Q: The target is an MPN domain-containing protein from Paenibacillus.

Target sequence: MTSDALRQLIAHSLEALPAEACGLLLSRDDDLTIDCIVPIRNSSPSPERRFSFDPRDWIKAFYDAQKNQQHLVGFFHSHPSGAPLPSATDYAGLPQGYGGIYCIVSAAPDAPLVKAYREHDGELHPLGRVCILRG

Starting minibinder: MEELMERAEERIYKRAEEEGLDSELAKLLLVMLYRHAADVAEDSDAERKLIDFIERHFSLIREYRA

Predicted starting complex, target first:
């Protein structure tokens, strides 16, 4: 993940408070380095505790990315008051075999933190290098 | 609920094969289905809401795919 993408991810997650932020993680390069985030409207009926992509917004964003030759790497959401760790609800909403990248943002205004995971056999395995800000 | 989710999952993958959709789109749609299922799990009309959710997405896919 590029430093600009990381900064945008954090800024959007803080701007969404008290709601959970969510959206897509894109890459222009074949190496799938995340260099662009696309915020998606959170359409959950309980947006402070859950997220759901607005169907029109994310489908449009996916096809707009294809038109711009961008690759879908994964998705993200934030925890307005929680740690950047998968909750039971996050696991329940993640089907086995997804295989993509999943970022969780702790939207603490004084100390925002991002952790990335990859799904394998129904478990989320942390990817250390996404948690590091580089400048 | 598990039987509903299995049928919904099969519906998504069959439609994705028939329409030649990107595998990444289908996988992410399934994530959104599972999250939506959690939102409607206690609803007596959950099955219809899941079907409507799937059909809404495919309608949007057809709209934006062109």
């Amino acid at each position: 993940m590029t430093s600009d993408a990381l900064r945008q991810l954090i800024a959007h997650s803080l701007e969404a408070l008290p709601a959970e932020a969510c959206g897509l993680l894109l890459s222009r390069d074949d190496d799938l380095t995340i260099d662009c985030i696309v915020p998606i409207r959170n359409s959950s009926p309980s947006p402070e505790r859950r997220f759901s992509f607005d169907p029109r917004d994310w489908i449009k964003a996916f096809y707009d990315a294809q038109k711009n030759q961008q690759h879908l790497v994964g998705f993200f959401h934030s925890h307005p008051s929680g740690a950047p760790l998968p909750s039971a609800t996050d696991y329940a909403g993640l089907p086995q075999g997804y295989g993509g990248i999943y970022c969780i943002v702790s939207a603490a205004p004084d100390a925002p933190l991002v952790k990335a995971y990859r799904e394998h056999d129904g478990e989320l395995h942390p990817l250390g290098r996404v948690c590091i800000l580089r400048g | 609920m598990e039987e509903l989710m299995e049928r919904a999952e099969e519906r998504i993958y069959k439609r994705a094969e028939e329409e030649g959709l990107d595998s990444e789109l289908a996988k992410l749609l399934l994530v959104m289905l599972y999250r939506h299922a959690a939102d409607v799990a206690e609803d007596s009309d959950a099955e219809r809401k899941l079907i409507d959710f799937i059909e809404r997405h495919f309608s949007l896919i057809r709209e934006y795919r062109a």

A: All structures and binding outcomes here are computed, and only experiments could confirm them.

Q: How does a candidate with Y34W, L60M and R65T compare with the start?

A: It comes out behind in the prediction. The new residues keep their target partners: Gly93 and Pro95 for Trp34, Pro55, Arg56 and Ile59 for Met60, and Tyr63 for Thr65. The cost may be indirect, since binder Leu28 leaves target Phe75 and binder Tyr64 loses its hydrogen bond to target Arg56.

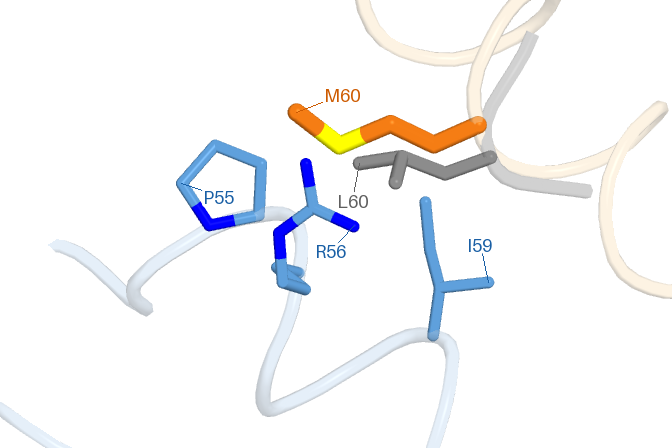
L60M beside target Pro55, Arg56 and Ile59, with the old side chain gray, the new orange and target residues blue. In every panel, a dashed line is a polar contact in that particular model; the text follows the consensus of the predictions, so the two can differ.

Q: What about L25D and R35S, both in helix 2?

A: Predicted binding is greatly reduced, and no reliable complex emerges. Binder Leu25 originally rests against target Trp58, Phe62 and Tyr63, an aromatic patch probably ill suited to aspartate. Serine also lacks the reach that lets Arg35 bond to the target's Phe51 backbone and Asp90.

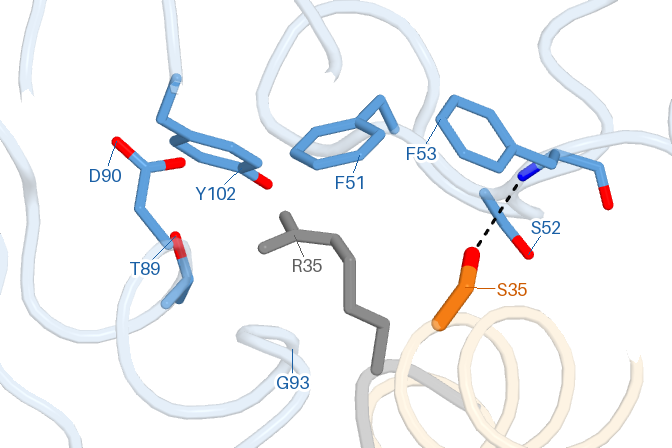
R35S near target Phe51, Asp90 and Gly93.

Q: And L29F, V31F and E63D?

A: Predicted affinity is lower. Phe29 still meets target Trp58, while Phe31 trades target Tyr98 for Leu94 and Tyr102. Asp63, perhaps too short, loses Glu63's salt bridge to target Arg56.

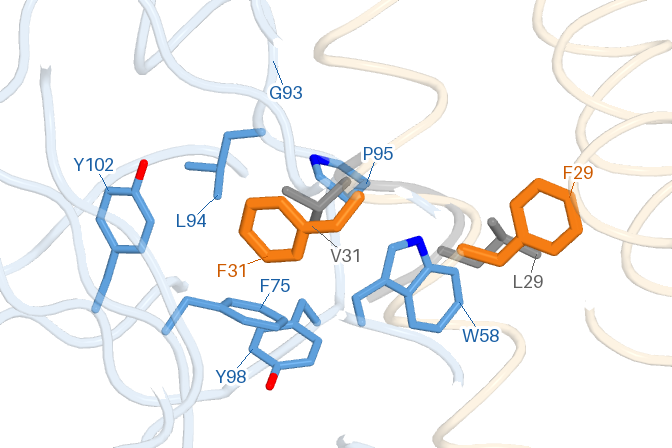
V31F and L29F among target Trp58, Phe75 and Pro95.

Q: What happens with I12V, Y34F, A38L and Y64F?

A: Predicted binding is improved, making this the running best. Phe64 in helix 3 gives up a hydrogen bond but still lies against target Arg56, Ile59, Lys60 and Tyr63, suggesting the hydroxyl is dispensable. Phe34 keeps target Gly93 and Pro95, Leu38 retains a backbone hydrogen bond to target Arg50, and Val12 is off the interface. These contacts don't explain the gain.

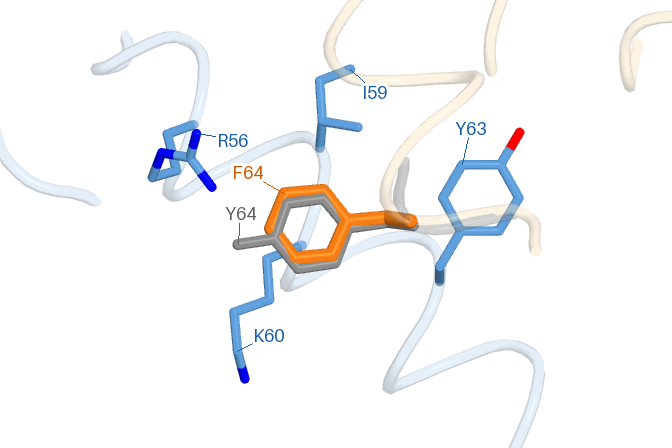
Y64F against target Arg56, Ile59, Lys60 and Tyr63.

Q: What do L28M and A66N do on that background?

A: They are predicted to be helpful, and both carry forward. Met28 keeps leucine's target neighbours, Phe53, Trp58, Leu72 and Phe75, and adds Tyr98. Its flexible chain may fit this hydrophobic pocket better, though its effect isn't separated from that of terminal Asn66, which has no lasting contact.

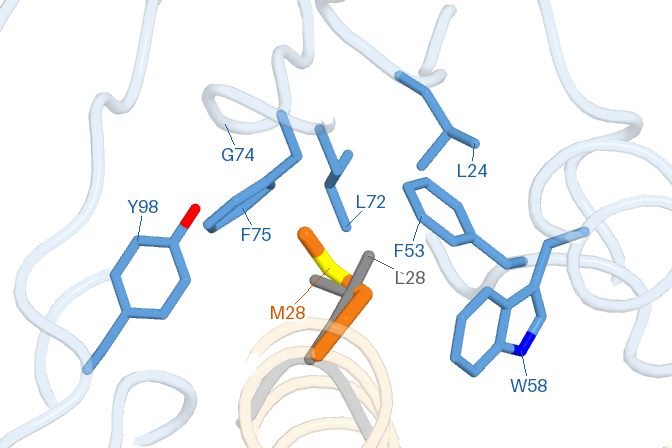
L28M among target Phe53, Trp58, Phe75 and Tyr98.

Q: How about L21I, L25I, R35M and D39E?

A: This candidate is inferior by the score. Ile21 in the loop is off the interface, and Ile25 keeps its aromatic partners. Polar losses may matter more: Met35 cannot make arginine's hydrogen bond to the target's Phe51 backbone, and Glu39 bonds to target Ser44 in place of the Arg50 salt bridge.

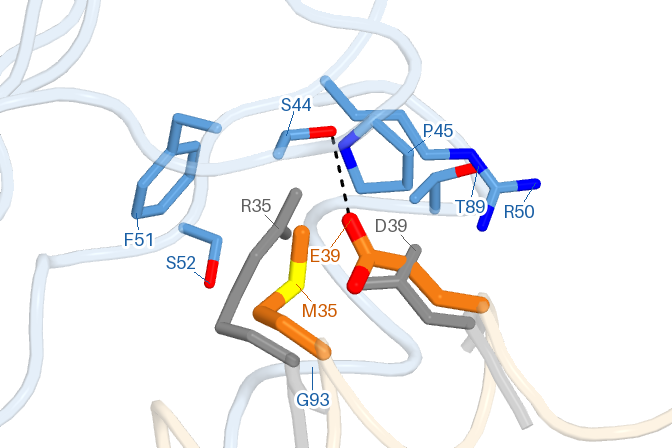
R35M and D39E near target Ser44, Arg50 and Phe51.

Q: What comes of F34E, L38F and I61Y?

A: Predicted affinity is much lower. Glu34 puts a charge against target Gly93 and Pro95, where a ring seems more suitable. Phe38 contacts target Thr89 and Ala92 but loses the backbone bond to Arg50, and Tyr61 only grazes target Ile59 and Tyr63, where isoleucine sits snugly.

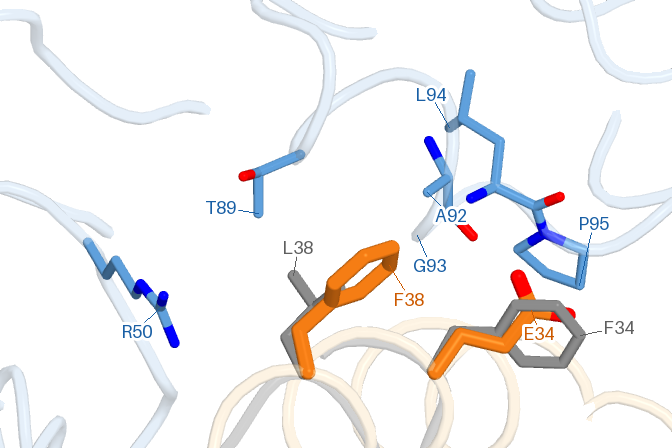
F34E and L38F beside target Thr89, Ala92, Gly93 and Pro95.

Q: And L25W, R35T and R56I?

A: They are predicted to be very harmful. Trp25 extends to target Ile59 and Gln66, but Thr35 loses target Gly93 and the Phe51 hydrogen bond, and Ile56 leaves target Pro55. Binder Met28 also loses target Phe53 and Tyr98, perhaps displaced by the nearby tryptophan.

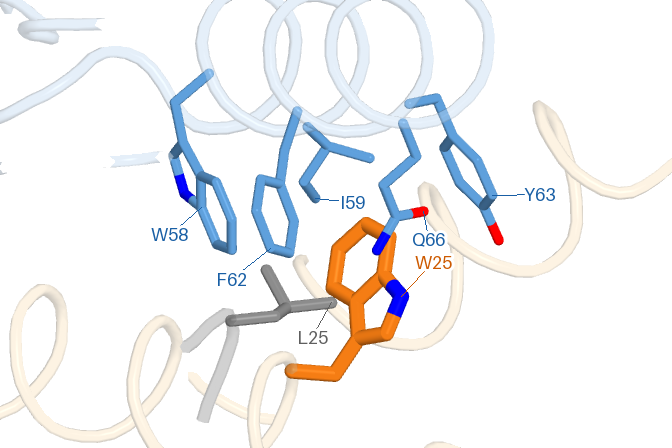
L25W beside target Trp58, Phe62, Tyr63 and Gln66.

Q: What if L25W comes with H57V and F64W instead?

A: Predicted binding is reduced. Trp25 shifts from target Tyr63 toward Leu24, Ala65 and Leu72, and binder Met28 again loses target Phe53. Val57 forfeits histidine's packing and hydrogen bond with target Trp58, while Trp64 leaves target Arg56. Any of these could contribute.

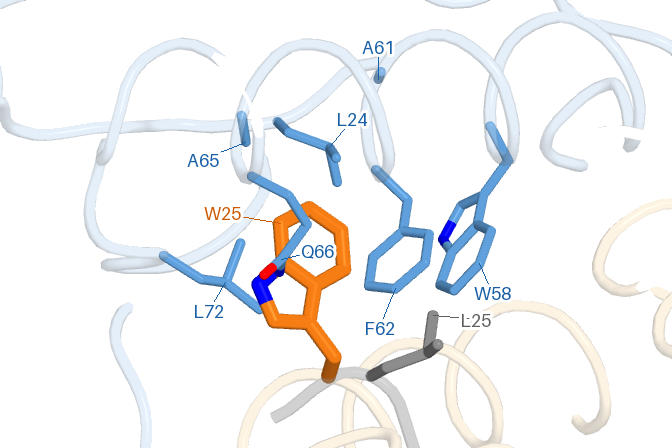
L25W among target Leu24, Trp58, Phe62 and Leu72.

Q: How do E2K and H57N fare?

A: They come out behind in the prediction. Position 2 in helix 1 is off the interface, so H57N is the likelier cause. Histidine nestles against target Pro55, Trp58 and Ile59 and hydrogen-bonds to Trp58, whereas asparagine, polar but ringless, keeps only Ile59.

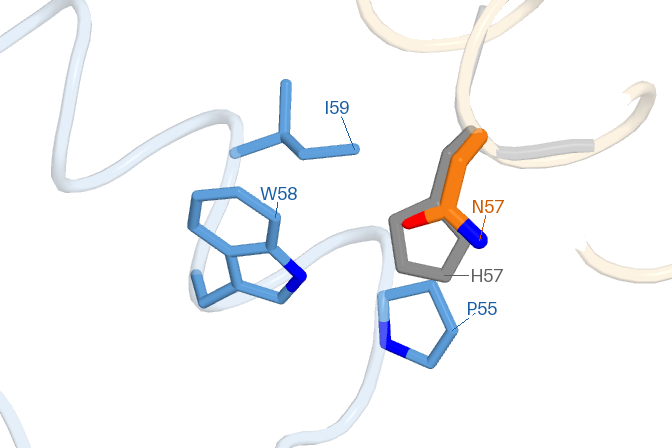
H57N beside target Pro55, Trp58 and Ile59.

Q: What about L29E with F34V?

A: Predicted affinity is far lower, and the binder cannot be placed with confidence. Glutamate probably suits target Trp58 poorly compared with Leu29, and valine removes the ring covering target Gly93 and Pro95.

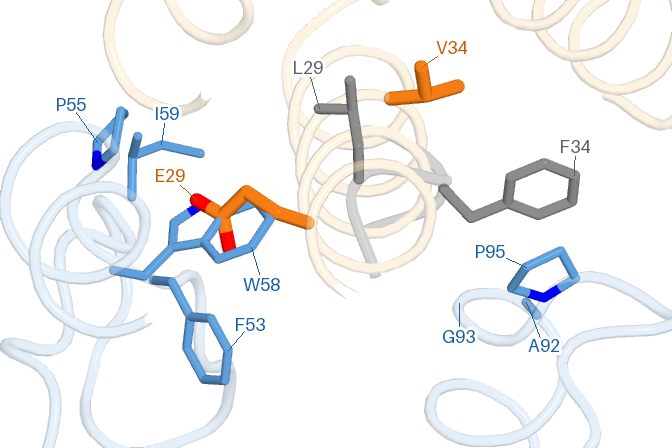
F34V and L29E, laid onto the earlier pose, near target Trp58, Gly93 and Pro95.

Q: And a candidate carrying D22L, R35Q, D39K and I61Y?

A: It is far inferior by the score, with an uncertain binding geometry. Lys39 would replace an attraction to target Arg50 with repulsion, and Gln35 may not reach the target's Phe51 backbone. Changes to binder Asp22 and Ile61, beside target Phe62 and Tyr63 respectively, could also contribute.

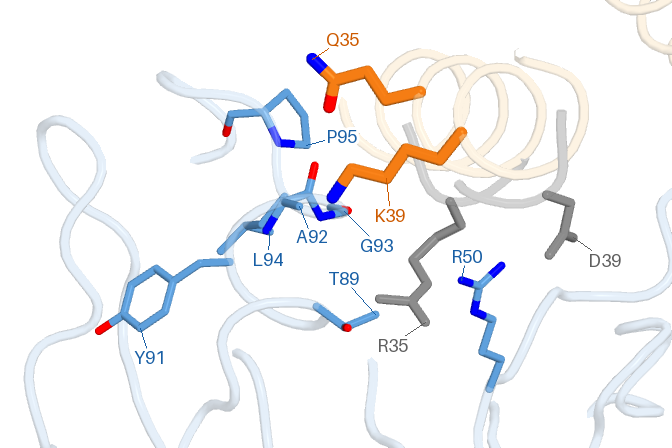
R35Q and D39K, laid onto the earlier pose, near target Arg50, Thr89 and Gly93.

Q: What do D22G, L25F, K27L and F64Y do?

A: They are predicted to be harmful. Leu27 settles against target Tyr98, but Gly22 loses target Phe62 and Phe25 loses target Tyr63. Tyr64 hydrogen-bonds to target Lys67 while leaving Arg56 and Ile59, possibly a poor exchange for that packing.

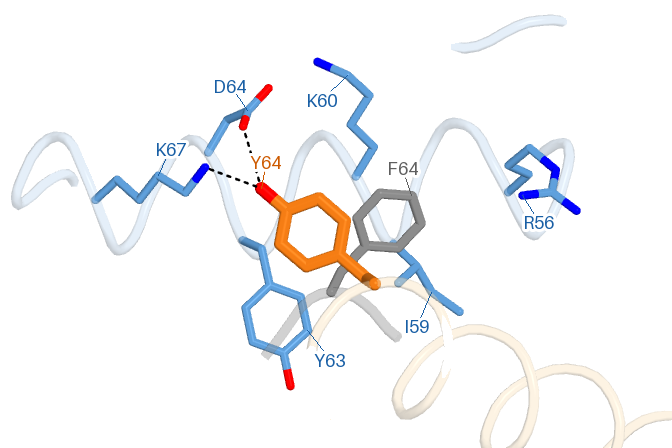
F64Y near target Ile59, Lys60, Tyr63 and Lys67.

Q: How about A26T, A46V and R56Y?

A: Predicted affinity is higher, and this becomes the running best. Tyr56 in helix 3 contacts target Pro55, as arginine does, and a ring may suit proline better. Thr26 and Val46 have no persistent target partners, while binder Asp39 gains a hydrogen bond to target Ser52. No single substitution can take the credit.

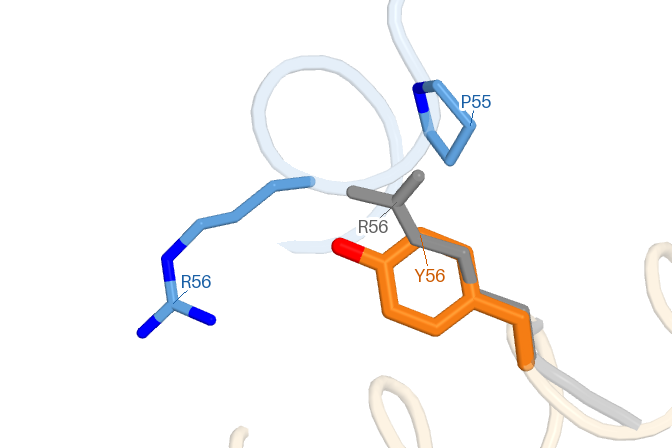
Binder R56Y beside target Pro55 and Arg56.

Q: What follows from E6R, T26A, F34Y and Y56E?

A: Predicted binding is essentially unchanged, so the running best stays. Tyr34 keeps a ring on target Gly93 and Pro95, and binder positions 6 and 26 remain off the interface. Glu56 still meets target Pro55, which suggests a ring isn't essential there.

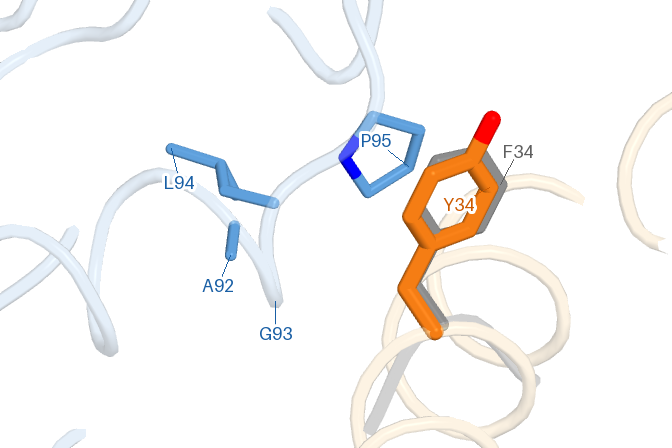
F34Y against target Gly93 and Pro95.

Q: And L25W with E63D and R65L?

A: That candidate comes out far behind in the prediction. Trp25 leaves target Trp58 and Tyr63 for Gln66 and Leu72. Asp63 loses the salt bridge to target Arg56, and Leu65 misses target Tyr63, so both binding helices appear to lose anchors.

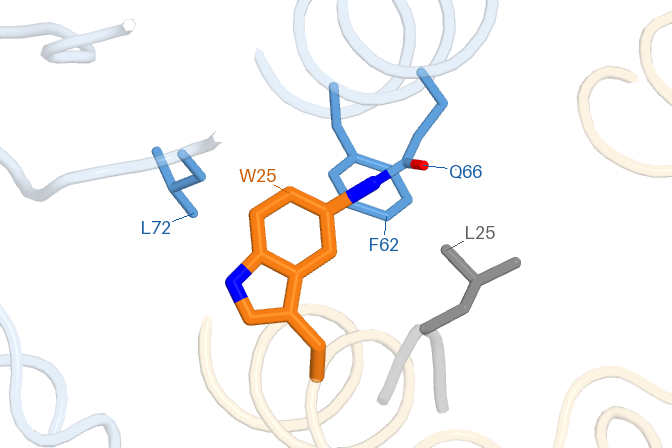
L25W near target Phe62, Gln66 and Leu72, with the old binder laid onto the new pose.

Q: What about D22P and H36Y?

A: They are predicted to be harmless, but offer no clear gain and aren't kept. Pro22 preserves the loop's contact with target Phe62, so an acid seems unnecessary. Tyr36 loses only histidine's glancing touch on target Ser52.

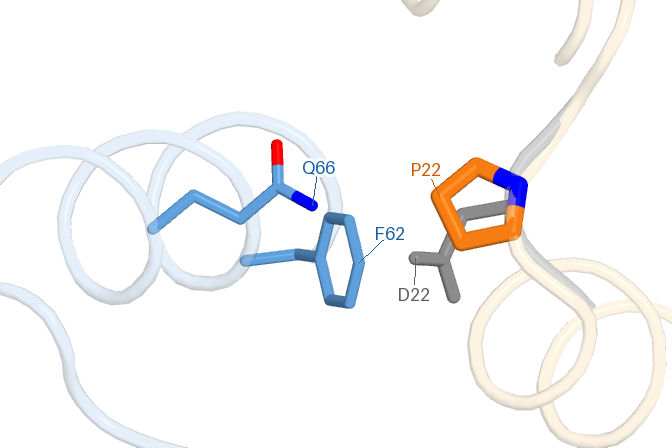
D22P beside target Phe62 and Gln66.

Q: How do F34T, Y56F and L60P fare?

A: Predicted binding is sharply reduced, leaving no trustworthy pose. Proline probably disrupts helix 3 where Leu60 meets target Pro55, Arg56 and Ile59. Thr34 also removes the ring over target Gly93 and Pro95, while Y56F is chemically milder.

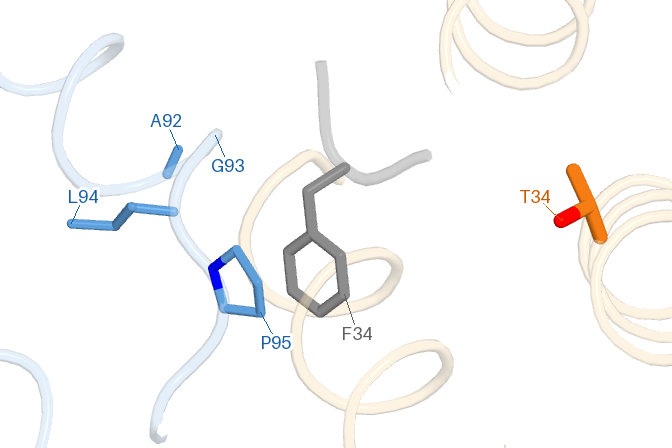
F34T, laid onto the earlier pose, beside target Gly93 and Pro95.

Q: And L38P, H57V, L60Y and F64L?

A: Together they are predicted to be very harmful. Pro38 loses target Thr89 and Ala92 and may strain helix 2. In helix 3, Val57 loses target Pro55 and Trp58, Tyr60 loses target Pro55, and Leu64 loses target Arg56 and Lys60, suggesting that shape matters alongside hydrophobicity.

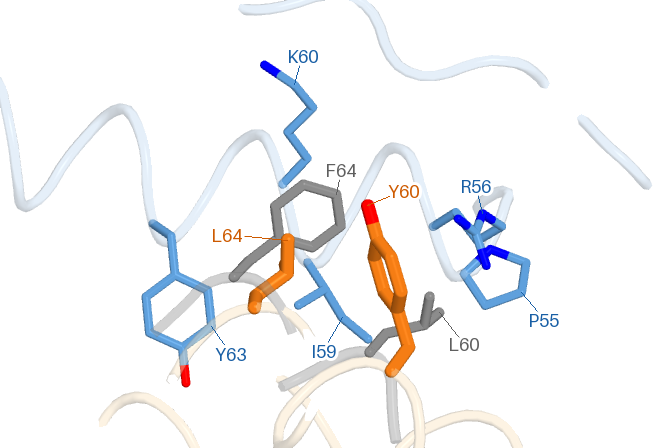
F64L and L60Y near target Pro55, Arg56, Ile59 and Lys60.

Q: Which design is best overall?

A: The one combining I12V, A26T, L28M, Y34F, A38L, A46V, R56Y, Y64F and A66N. It comes out far ahead of the start in the prediction, with a confidently modelled interface.

Final sequence: MEELMERAEERVYKRAEEEGLDSELTKMLLVMLFRHALDVAEDSDVERKLIDFIEYHFSLIREFRN

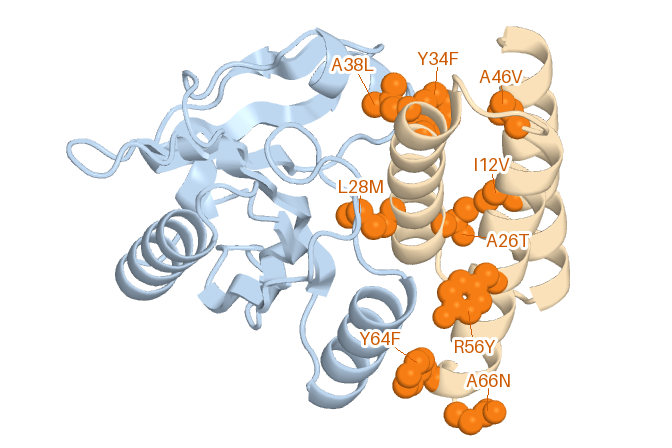
The final complex, with the target pale blue, the binder pale orange and side chains differing from the start as orange spheres.

Q: What does this target want from a binder?

A: The predictions favor a hydrophobic face on helix 2: Leu25, Met28, Leu29, Val31 and Met32 against the target surface around Trp58, Phe62 and Phe75, plus phenylalanine or tyrosine at 34 over target Pro95. Alongside, they favor Arg35 bonding to the target backbone and Asp39 pairing with target Arg50.

On helix 3, they favor His57 at target Trp58, Leu60, Ile61 and Phe64 around target Ile59, and Glu63 reaching target Arg56. Binder positions 22, 36 and 56 appear more tolerant.

Because the substitutions come in groups, individual preferences remain inferences. Still, the predictions argue against tryptophan at binder position 25, acids at 25, 29 or 34, small residues at 34, shortening Glu63, replacing Arg35 or His57, and proline within either binding helix.